# Side-chain variants of a minibinder against a fission yeast Plus3 domain

The site on the Plus3 domain of Schizosaccharomyces pombe RNA polymerase-associated protein C651.09c posed a problem of mixed chemistry. Aromatic and aliphatic side chains, many on loops, lay among charged groups, so a binder had to cover nonpolar surface while leaving those charges solvated or paired.

Target sequence: SANLYDLNAIRLGRKHVAEYMYHPIFESTVTGCFVRVKIGERDGQGVYRLCQVKGILESRKPYRVDGVLTKVSLECFHGRSKRVFDVNVLSNEPFSDHDFQRWHHQMMEDKLSMPSKNFVQRKLNDLRDMSK

Starting minibinder, 93 residues: ETFGQFRKLLRSVVANAKFKTDEDELRVLMVAYAIVRVIRENPMNKEAVEKAKEEFLNLLLKLGAISKEEAEEAEREINELVEKLRKEVEAAQ

Predicted structure:
Amino acid sequence: SANLYDLNAIRLGRKHVAEYMYHPIFESTVTGCFVRVKIGERDGQGVYRLCQVKGILESRKPYRVDGVLTKVSLECFHGRSKRVFDVNVLSNEPFSDHDFQRWHHQMMEDKLSMPSKNFVQRKLNDLRDMSK
Amino acid sequence: ETFGQFRKLLRSVVANAKFKTDEDELRVLMVAYAIVRVIRENPMNKEAVEKAKEEFLNLLLKLGAISKEEAEEAEREINELVEKLRKEVEAAQ
Repeated sequence: SANLYDLNAIRLGRKHVAEYMYHPIFESTVTGCFVRVKIGERDGQGVYRLCQVKGILESRKPYRVDGVLTKVSLECFHGRSKRVFDVNVLSNEPFSDHDFQRWHHQMMEDKLSMPSKNFVQRKLNDLRDMSK
Repeated sequence: ETFGQFRKLLRSVVANAKFKTDEDELRVLMVAYAIVRVIRENPMNKEAVEKAKEEFLNLLLKLGAISKEEAEEAEREINELVEKLRKEVEAAQ
């Protein structure tokens, strides 16, 4: 099963998404990859969640990500919980051990399978192809 | 690499353009994506590349997003990078 290092290897930062969101294979490439999403603040510090991207949706209104206009939204899952996020809430920072353990716990509680290392390798190949 | 420089050039042209509406800007971004695809897939097809380039620049001019002078400068820069890409393709054969 994939560990913290594996998920960090296929993590998408806000900067990467902003750079590639008009790329021809963007949707197929990012589907299945992971993101670190800011979901709120507690005591002046951001609260983040590790989520898997399951799809791309079109936002109702356009918005800017690092100056670039887009309608891209991400359909993200944390366990069985689905939320749609714009690209601006994505962190550029790697997943922490706490991020991973919370996600792993949620996957176990929801009786969901962990991604395999082979799955991670396939997504790494996809990311390499998109960056060409 | 040269293709990366090409993508950055088109993004810069759109970023520096002056759009009246977000819809105009989104429309031009989609055309820019199409020109990137045409040139990546068909760099040696001069007719296809020229048509894609003209579609992009003419849309920007029609929308009033760039001046004629800006379009001429962008065209020169596009042509330089396309020619560089063609030479790289020929050298790899």

Every structure and effect described here was predicted, and none rests on a binding measurement. Each step applied mutations to the parent, the best design up to that point.

Step 1. D22V+E25D altered two acids on binder helix 2: D22 lay against target P62 and L69, while E25 touched L69 and formed a salt bridge with target R64. Predicted affinity fell, and the parent was kept. The variant could not be placed reliably, but the shorter aspartate may have reached the arginine less easily.

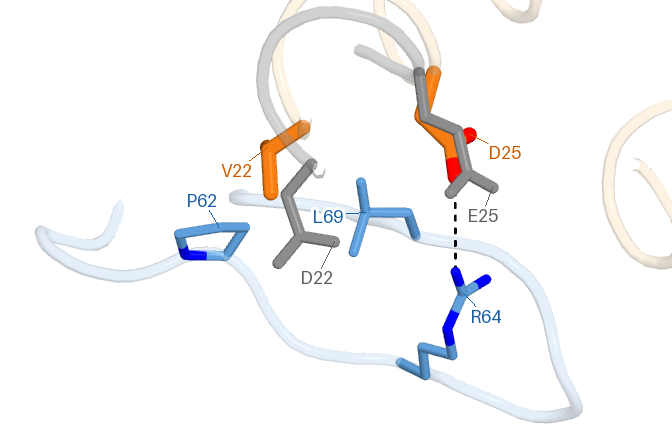
D22V+E25D near target P62, R64 and L69, with old side chains in gray, new ones in orange and target residues in blue. Only one of the repeated predictions is pictured each time, with dashes for its possible hydrogen bonds; the text goes by what most predictions agree on, which may be fewer bonds.

Step 2. L29M+Y33H replaced a leucine touching target Y22 and L69 and a tyrosine touching target Y22, H23 and P24. Predicted affinity was about unchanged, so the parent stayed. The binding geometry was uncertain, although methionine and histidine plausibly preserved some of the original nonpolar and ring character.

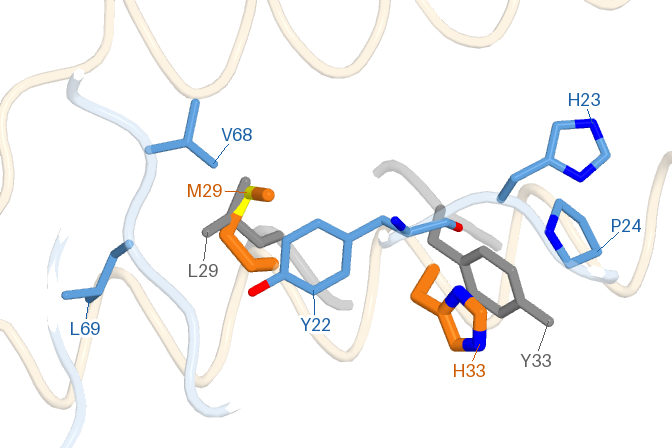
L29M+Y33H with target Y22, H23, P24, V68 and L69.

Step 3. R40Q removed the charge from a helix 2 residue that only grazed target H23 and K132. A predicted gain made this variant the parent. Q40 hydrogen-bonded to the backbone of target K132, and the benefit may have come from that bond or from having less positive charge near the lysine.

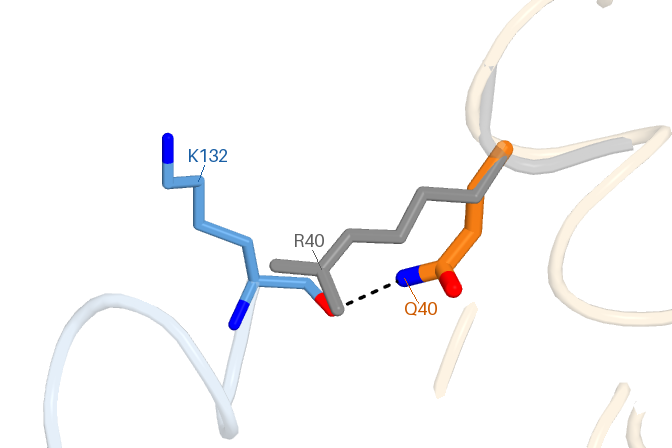
R40Q beside target K132, with the old binder superimposed on the new pose.

Step 4. R11H+D22L changed a helix 1 arginine resting on target V68 and the aspartate beside target P62 and L69. The predicted loss was large, and both mutations were dropped. No dependable pose emerged; histidine may have lacked the reach of arginine, or leucine may have suited a partly polar location poorly.

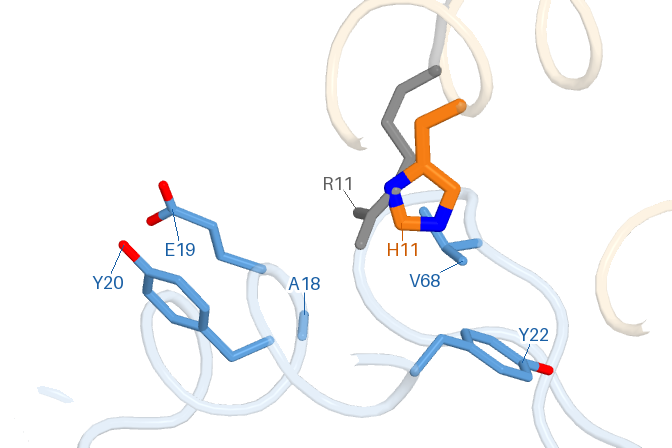
R11H with target A18, E19, Y20, Y22 and V68.

Step 5. L29V+R37S shortened two helix 2 side chains. L29 had contacted target Y22, V68 and L69, while R37 had hydrogen-bonded to target H23 and leaned on P24. Predicted affinity fell, leaving the parent in place. The smaller residues perhaps fell short of these partners, though no trustworthy structure was available to confirm it.

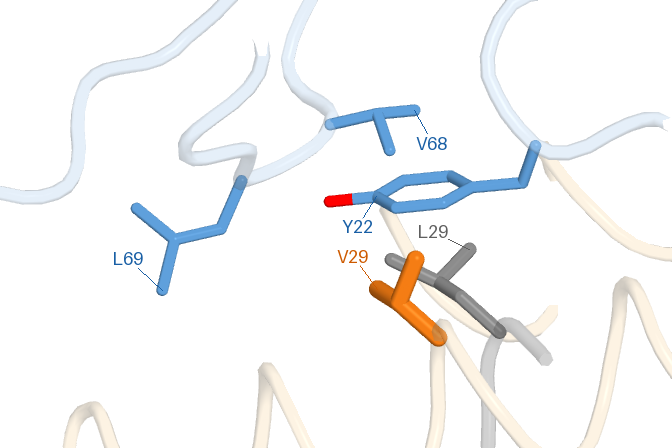
L29V among target Y22, V68 and L69.

Step 6. E25Y+L26K replaced the glutamate paired with target R64 and a leucine lying along target L69, T70 and K71. Predicted affinity fell sharply, and the variant was set aside. Its pose was unresolved, but losing an acid and adding a lysine near target R64 and K71 was probably electrostatically unfavorable.

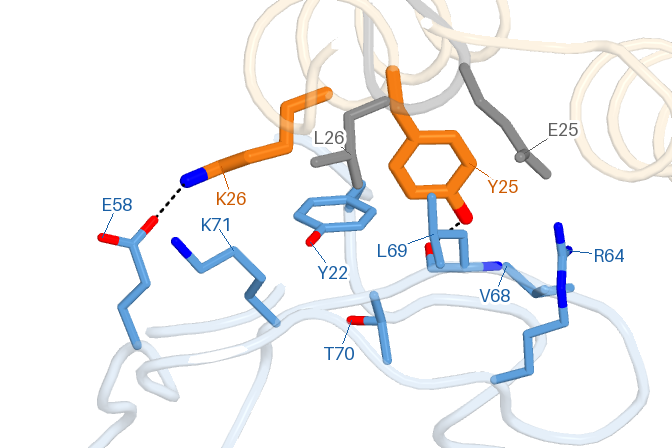
E25Y+L26K with target residues including R64, L69, T70 and K71.

Step 7. R7H+R11Y+E25F put rings at three charged positions. R7 had formed a salt bridge with target E19 and a hydrogen bond with Y20, R11 had touched target V68, and E25 had paired with target R64. A large predicted loss left the parent unchanged. Removing salt bridges from both helices was a possible cause, although the complex could not be modelled with confidence.

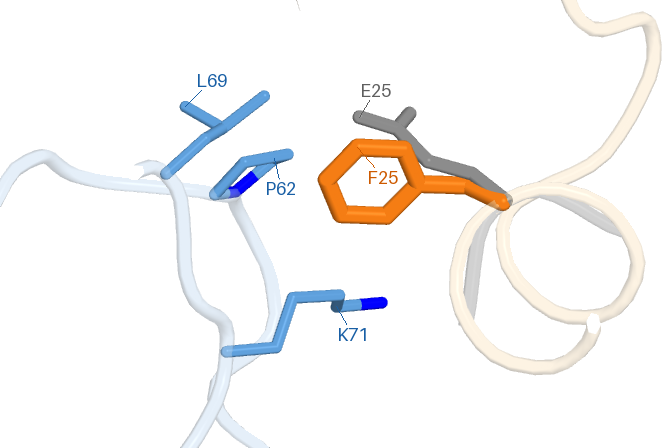
E25F near target P62, L69 and K71, with the old binder overlaid on the new pose.

Step 8. R11M+L29N+Q40Y changed the arginine on target V68, the leucine on target Y22, V68 and L69, and the glutamine bonded to target K132. Predicted affinity rose, and all three mutations were carried forward. M11 kept the V68 contact, N29 hydrogen-bonded to target Y22 and the L69 backbone, and Y40 had no persistent partner. Binder R7 also gained packing against target E19. No single mutation could be credited.

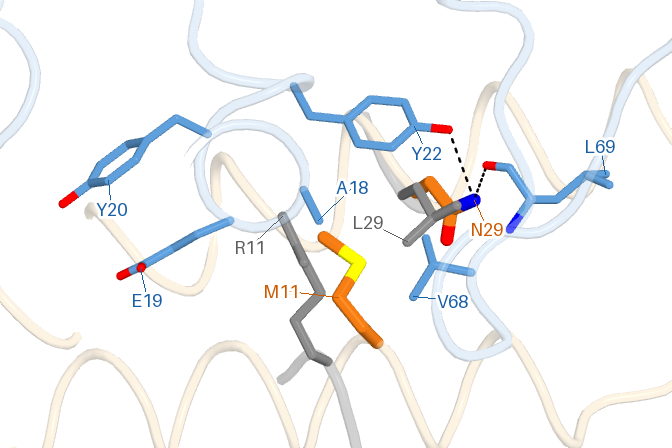
R11M+L29N with target residues including Y22, V68 and L69.

Step 9. K8R+N29L replaced a helix 1 lysine that had no stable target contact and the asparagine bonded to target Y22 and L69. The result was a predicted gain and a new parent. In a shifted pose, R8 formed a salt bridge with target E19, L29 packed against target Y22 and L69, and binder F3 reached target H23. The charge pair and nonpolar packing may together have outweighed the lost hydrogen bonds.

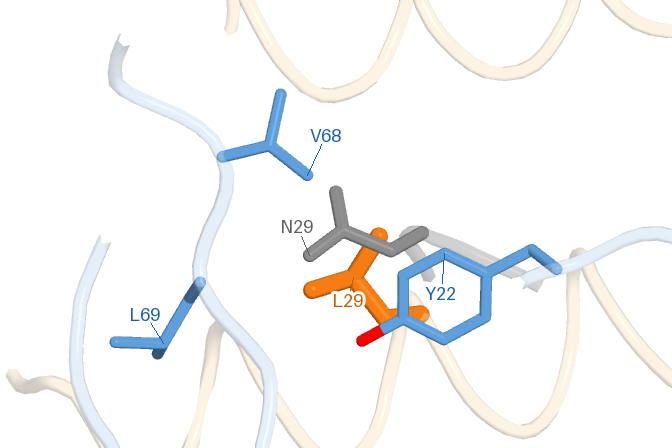
N29L beside target Y22, V68 and L69.

Step 10. R7F+M30Y replaced an arginine that touched target Y20 and H23 and hydrogen-bonded to the E19 backbone, along with a methionine on target Y22. Predicted affinity rose greatly, and the variant became the parent. F7 settled against target Y20, Y22 and H23, while Y30 retained the Y22 contact. A phenyl ring probably suited this aromatic cluster, although neither mutation was tested alone.

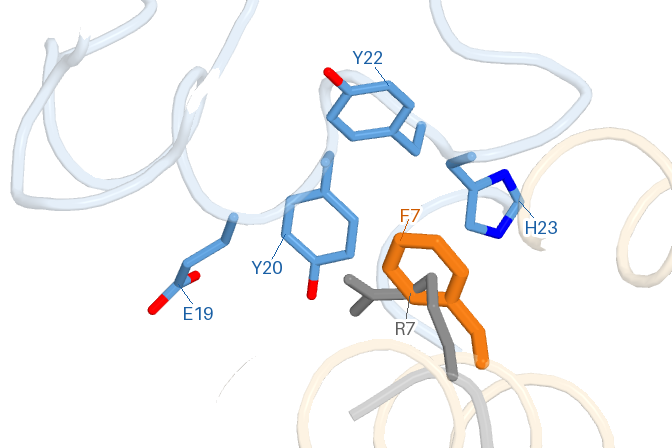
R7F with target E19, Y20, Y22 and H23.

Step 11. L29I+Y30W modified the leucine on target Y22 and L69 and the adjacent tyrosine, also on Y22. The pair was discarded after a large predicted loss. Both new residues kept those partners, but the binder shifted, with F7 leaving target Y20 and Y22 and F3 leaving target P24. Altered branching or extra bulk on helix 2 may thus have displaced helix 1.

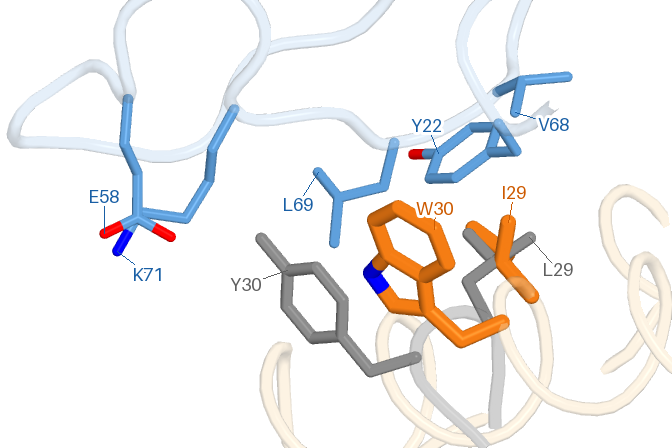
L29I+Y30W with target Y22, E58, V68, L69 and K71.

Step 12. L26F+L29V enlarged the leucine on target P62, L69 and K71 and shrank the one on target Y22 and L69. Predicted affinity fell far below that of the parent, which was retained. Without a reliable pose, a poorer steric fit around target L69 remained only a conjecture.

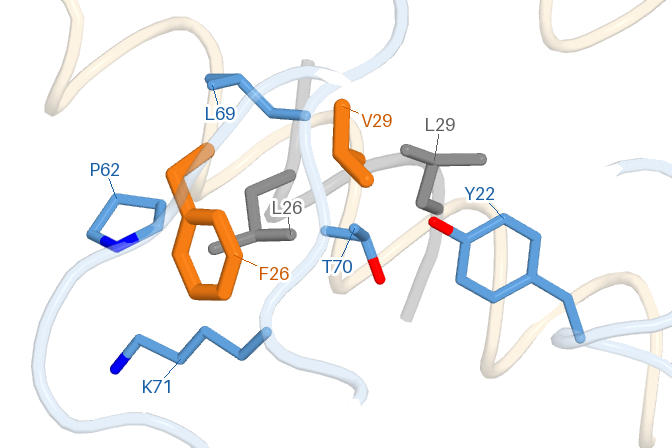
L26F+L29V with target Y22, P62, L69, T70 and K71.

Step 13. Y33V+Y40W exchanged two tyrosines. In this parent, Y33 touched target Y22, and Y40 had come to rest on target P24 and I25. There was a predicted loss, and neither mutation was kept. V33 still met Y22, and W40 covered target H23, P24 and I25. Contacts lost elsewhere, including binder F3 with target P24 and binder Y30 with target Y22, may have accounted for the decline.

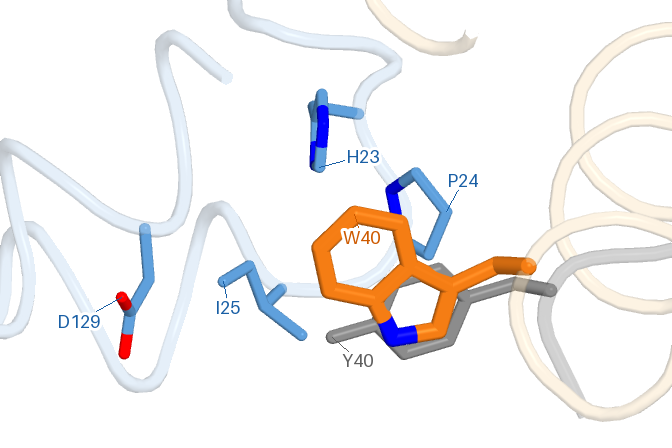
Y40W near target H23, P24, I25 and D129.

Step 14. L29N+Y33K placed more polar residues at two positions touching target Y22, the first also touching L69. Predicted affinity fell, and the parent stood. N29 hydrogen-bonded to the target L69 backbone and K33 formed a salt bridge with target E27, while binder Y30 lost target Y22. The new polar interactions apparently did not repay the reduced nonpolar packing.

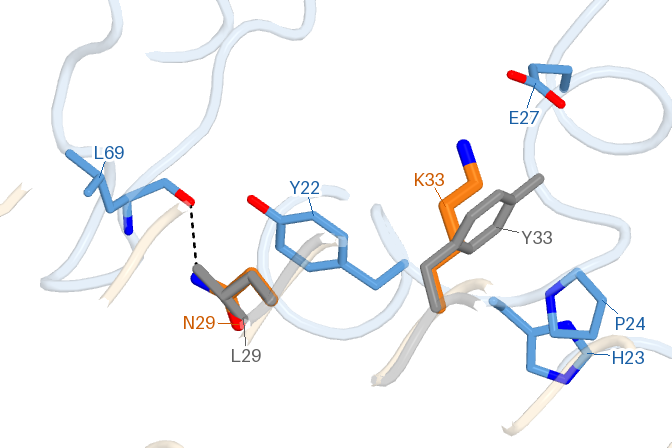
L29N+Y33K with target Y22, H23, P24, E27 and L69.

Step 15. E1G+Y30M+Y33K changed the N-terminal glutamate, which brushed target K132, and two tyrosines on target Y22. Predicted affinity held roughly level, and the parent was not replaced. K33 packed against Y22, whereas G1 and M30 made only marginal contacts. Binder R8 gained a salt bridge with target E19, and binder L26 lost target P62 and L69. Either the tyrosines contributed little or the changes offset one another.

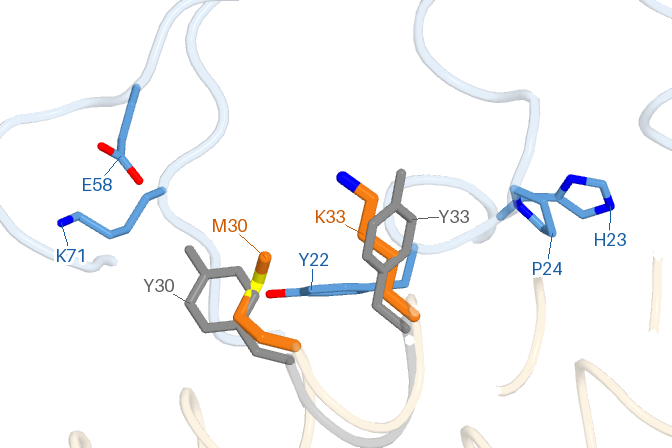
Y30M+Y33K with target Y22, H23, P24, E58 and K71.

Step 16. E1D+Y40I shortened the acid near target K132 and removed the ring covering target P24 and I25. A predicted loss followed, so the parent remained. D1 packed against K132, but I40 made no lasting target contact. Uncovering the proline and isoleucine probably cost more than the terminal contact returned.

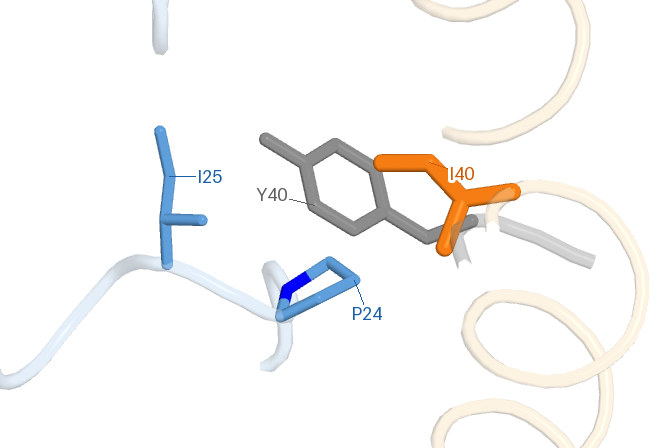
Y40I beside target P24 and I25.

Step 17. L29N+V36L replaced the leucine on target Y22 and L69 and a helix 2 valine on target P24. Predicted affinity fell, and the pair was not adopted. N29 hydrogen-bonded to target Y22 and the L69 backbone, but L36 found no steady partner, and a shift in pose took binder F3 off target H23 and P24. Looser packing on that loop was a plausible explanation.

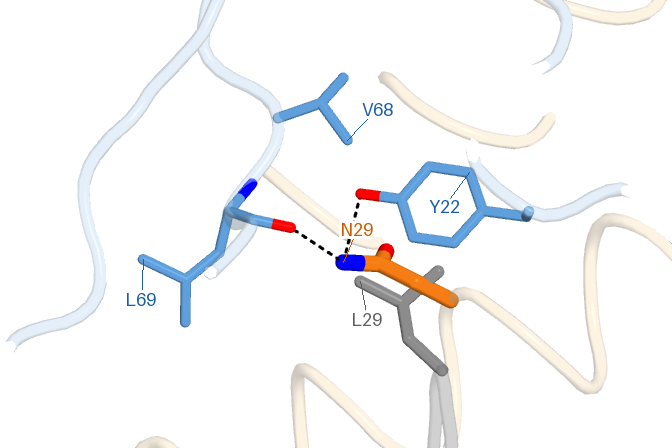
L29N among target Y22, V68 and L69.

Step 18. F3Y+L26F+Y40V changed the phenylalanine on target H23 and P24, the leucine on target P62, L69 and K71, and the tyrosine on target P24 and I25. The predicted loss was large, and the parent was kept. Y3 met target Y20 and H23, F26 met target Y22, P62, L69 and T70, and V40 was disengaged. The pose shifted and binder F7 left target Y20, Y22 and H23, which likely contributed to the loss.

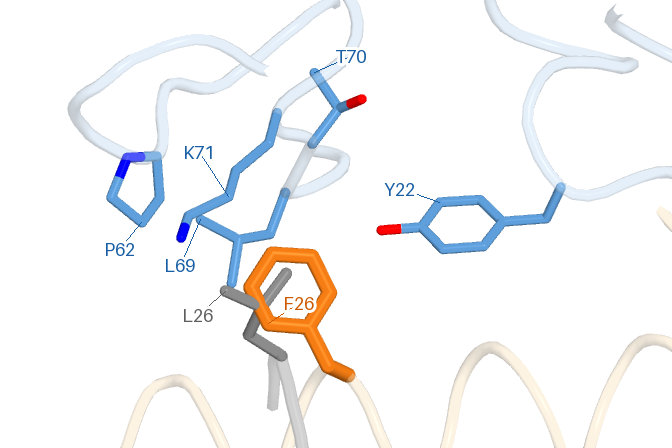
L26F with target Y22, P62, L69, T70 and K71.

The best design overall was the step 10 variant, which differed from the start by R7F+K8R+R11M+M30Y+R40Y. Its interface was modelled with confidence, and its predicted affinity was far above that of the starting design.

Final sequence: ETFGQFFRLLMSVVANAKFKTDEDELRVLYVAYAIVRVIYENPMNKEAVEKAKEEFLNLLLKLGAISKEEAEEAEREINELVEKLRKEVEAAQ

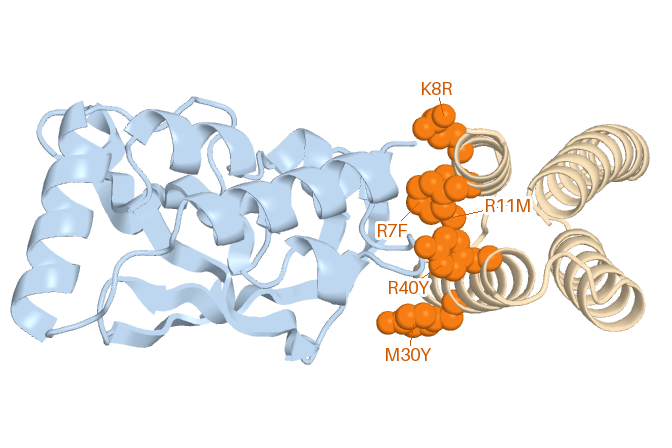
The whole final complex, with the target in pale blue, the binder in pale orange and side chains that differ from the start as orange spheres.

The predictions favored nonpolar coverage of the target segment from Y20 to I25. On binder helix 1, F7 lay against target Y20, Y22 and H23, flanked by F3 and M11. On helix 2, V36, R37 and Y40 covered target P24, with Y40 also reaching I25. Isoleucine and valine at position 40 lost that contact, and glutamine was preferred to arginine in the only single mutation tested. Binder positions 30 and 33 appeared more permissive, accepting methionine at 30 and histidine or lysine at 33 in some combinations.

Around target L69, the predictions favored leucines at binder positions 26 and 29, with the acids D22 and E25 paired to target R64. Methionine seemed tolerable at 29, whereas asparagine appeared in one predicted gain but thereafter trailed leucine despite its hydrogen bonds. Because these mutations came in combinations, their individual effects remained inferences. On that evidence, the changes to avoid were replacing the acids at 22 and 25, placing lysine or phenylalanine at 26 or a β-branched residue at 29, and any substitution that drew binder F3 and F7 away from their places on the target's aromatic loop.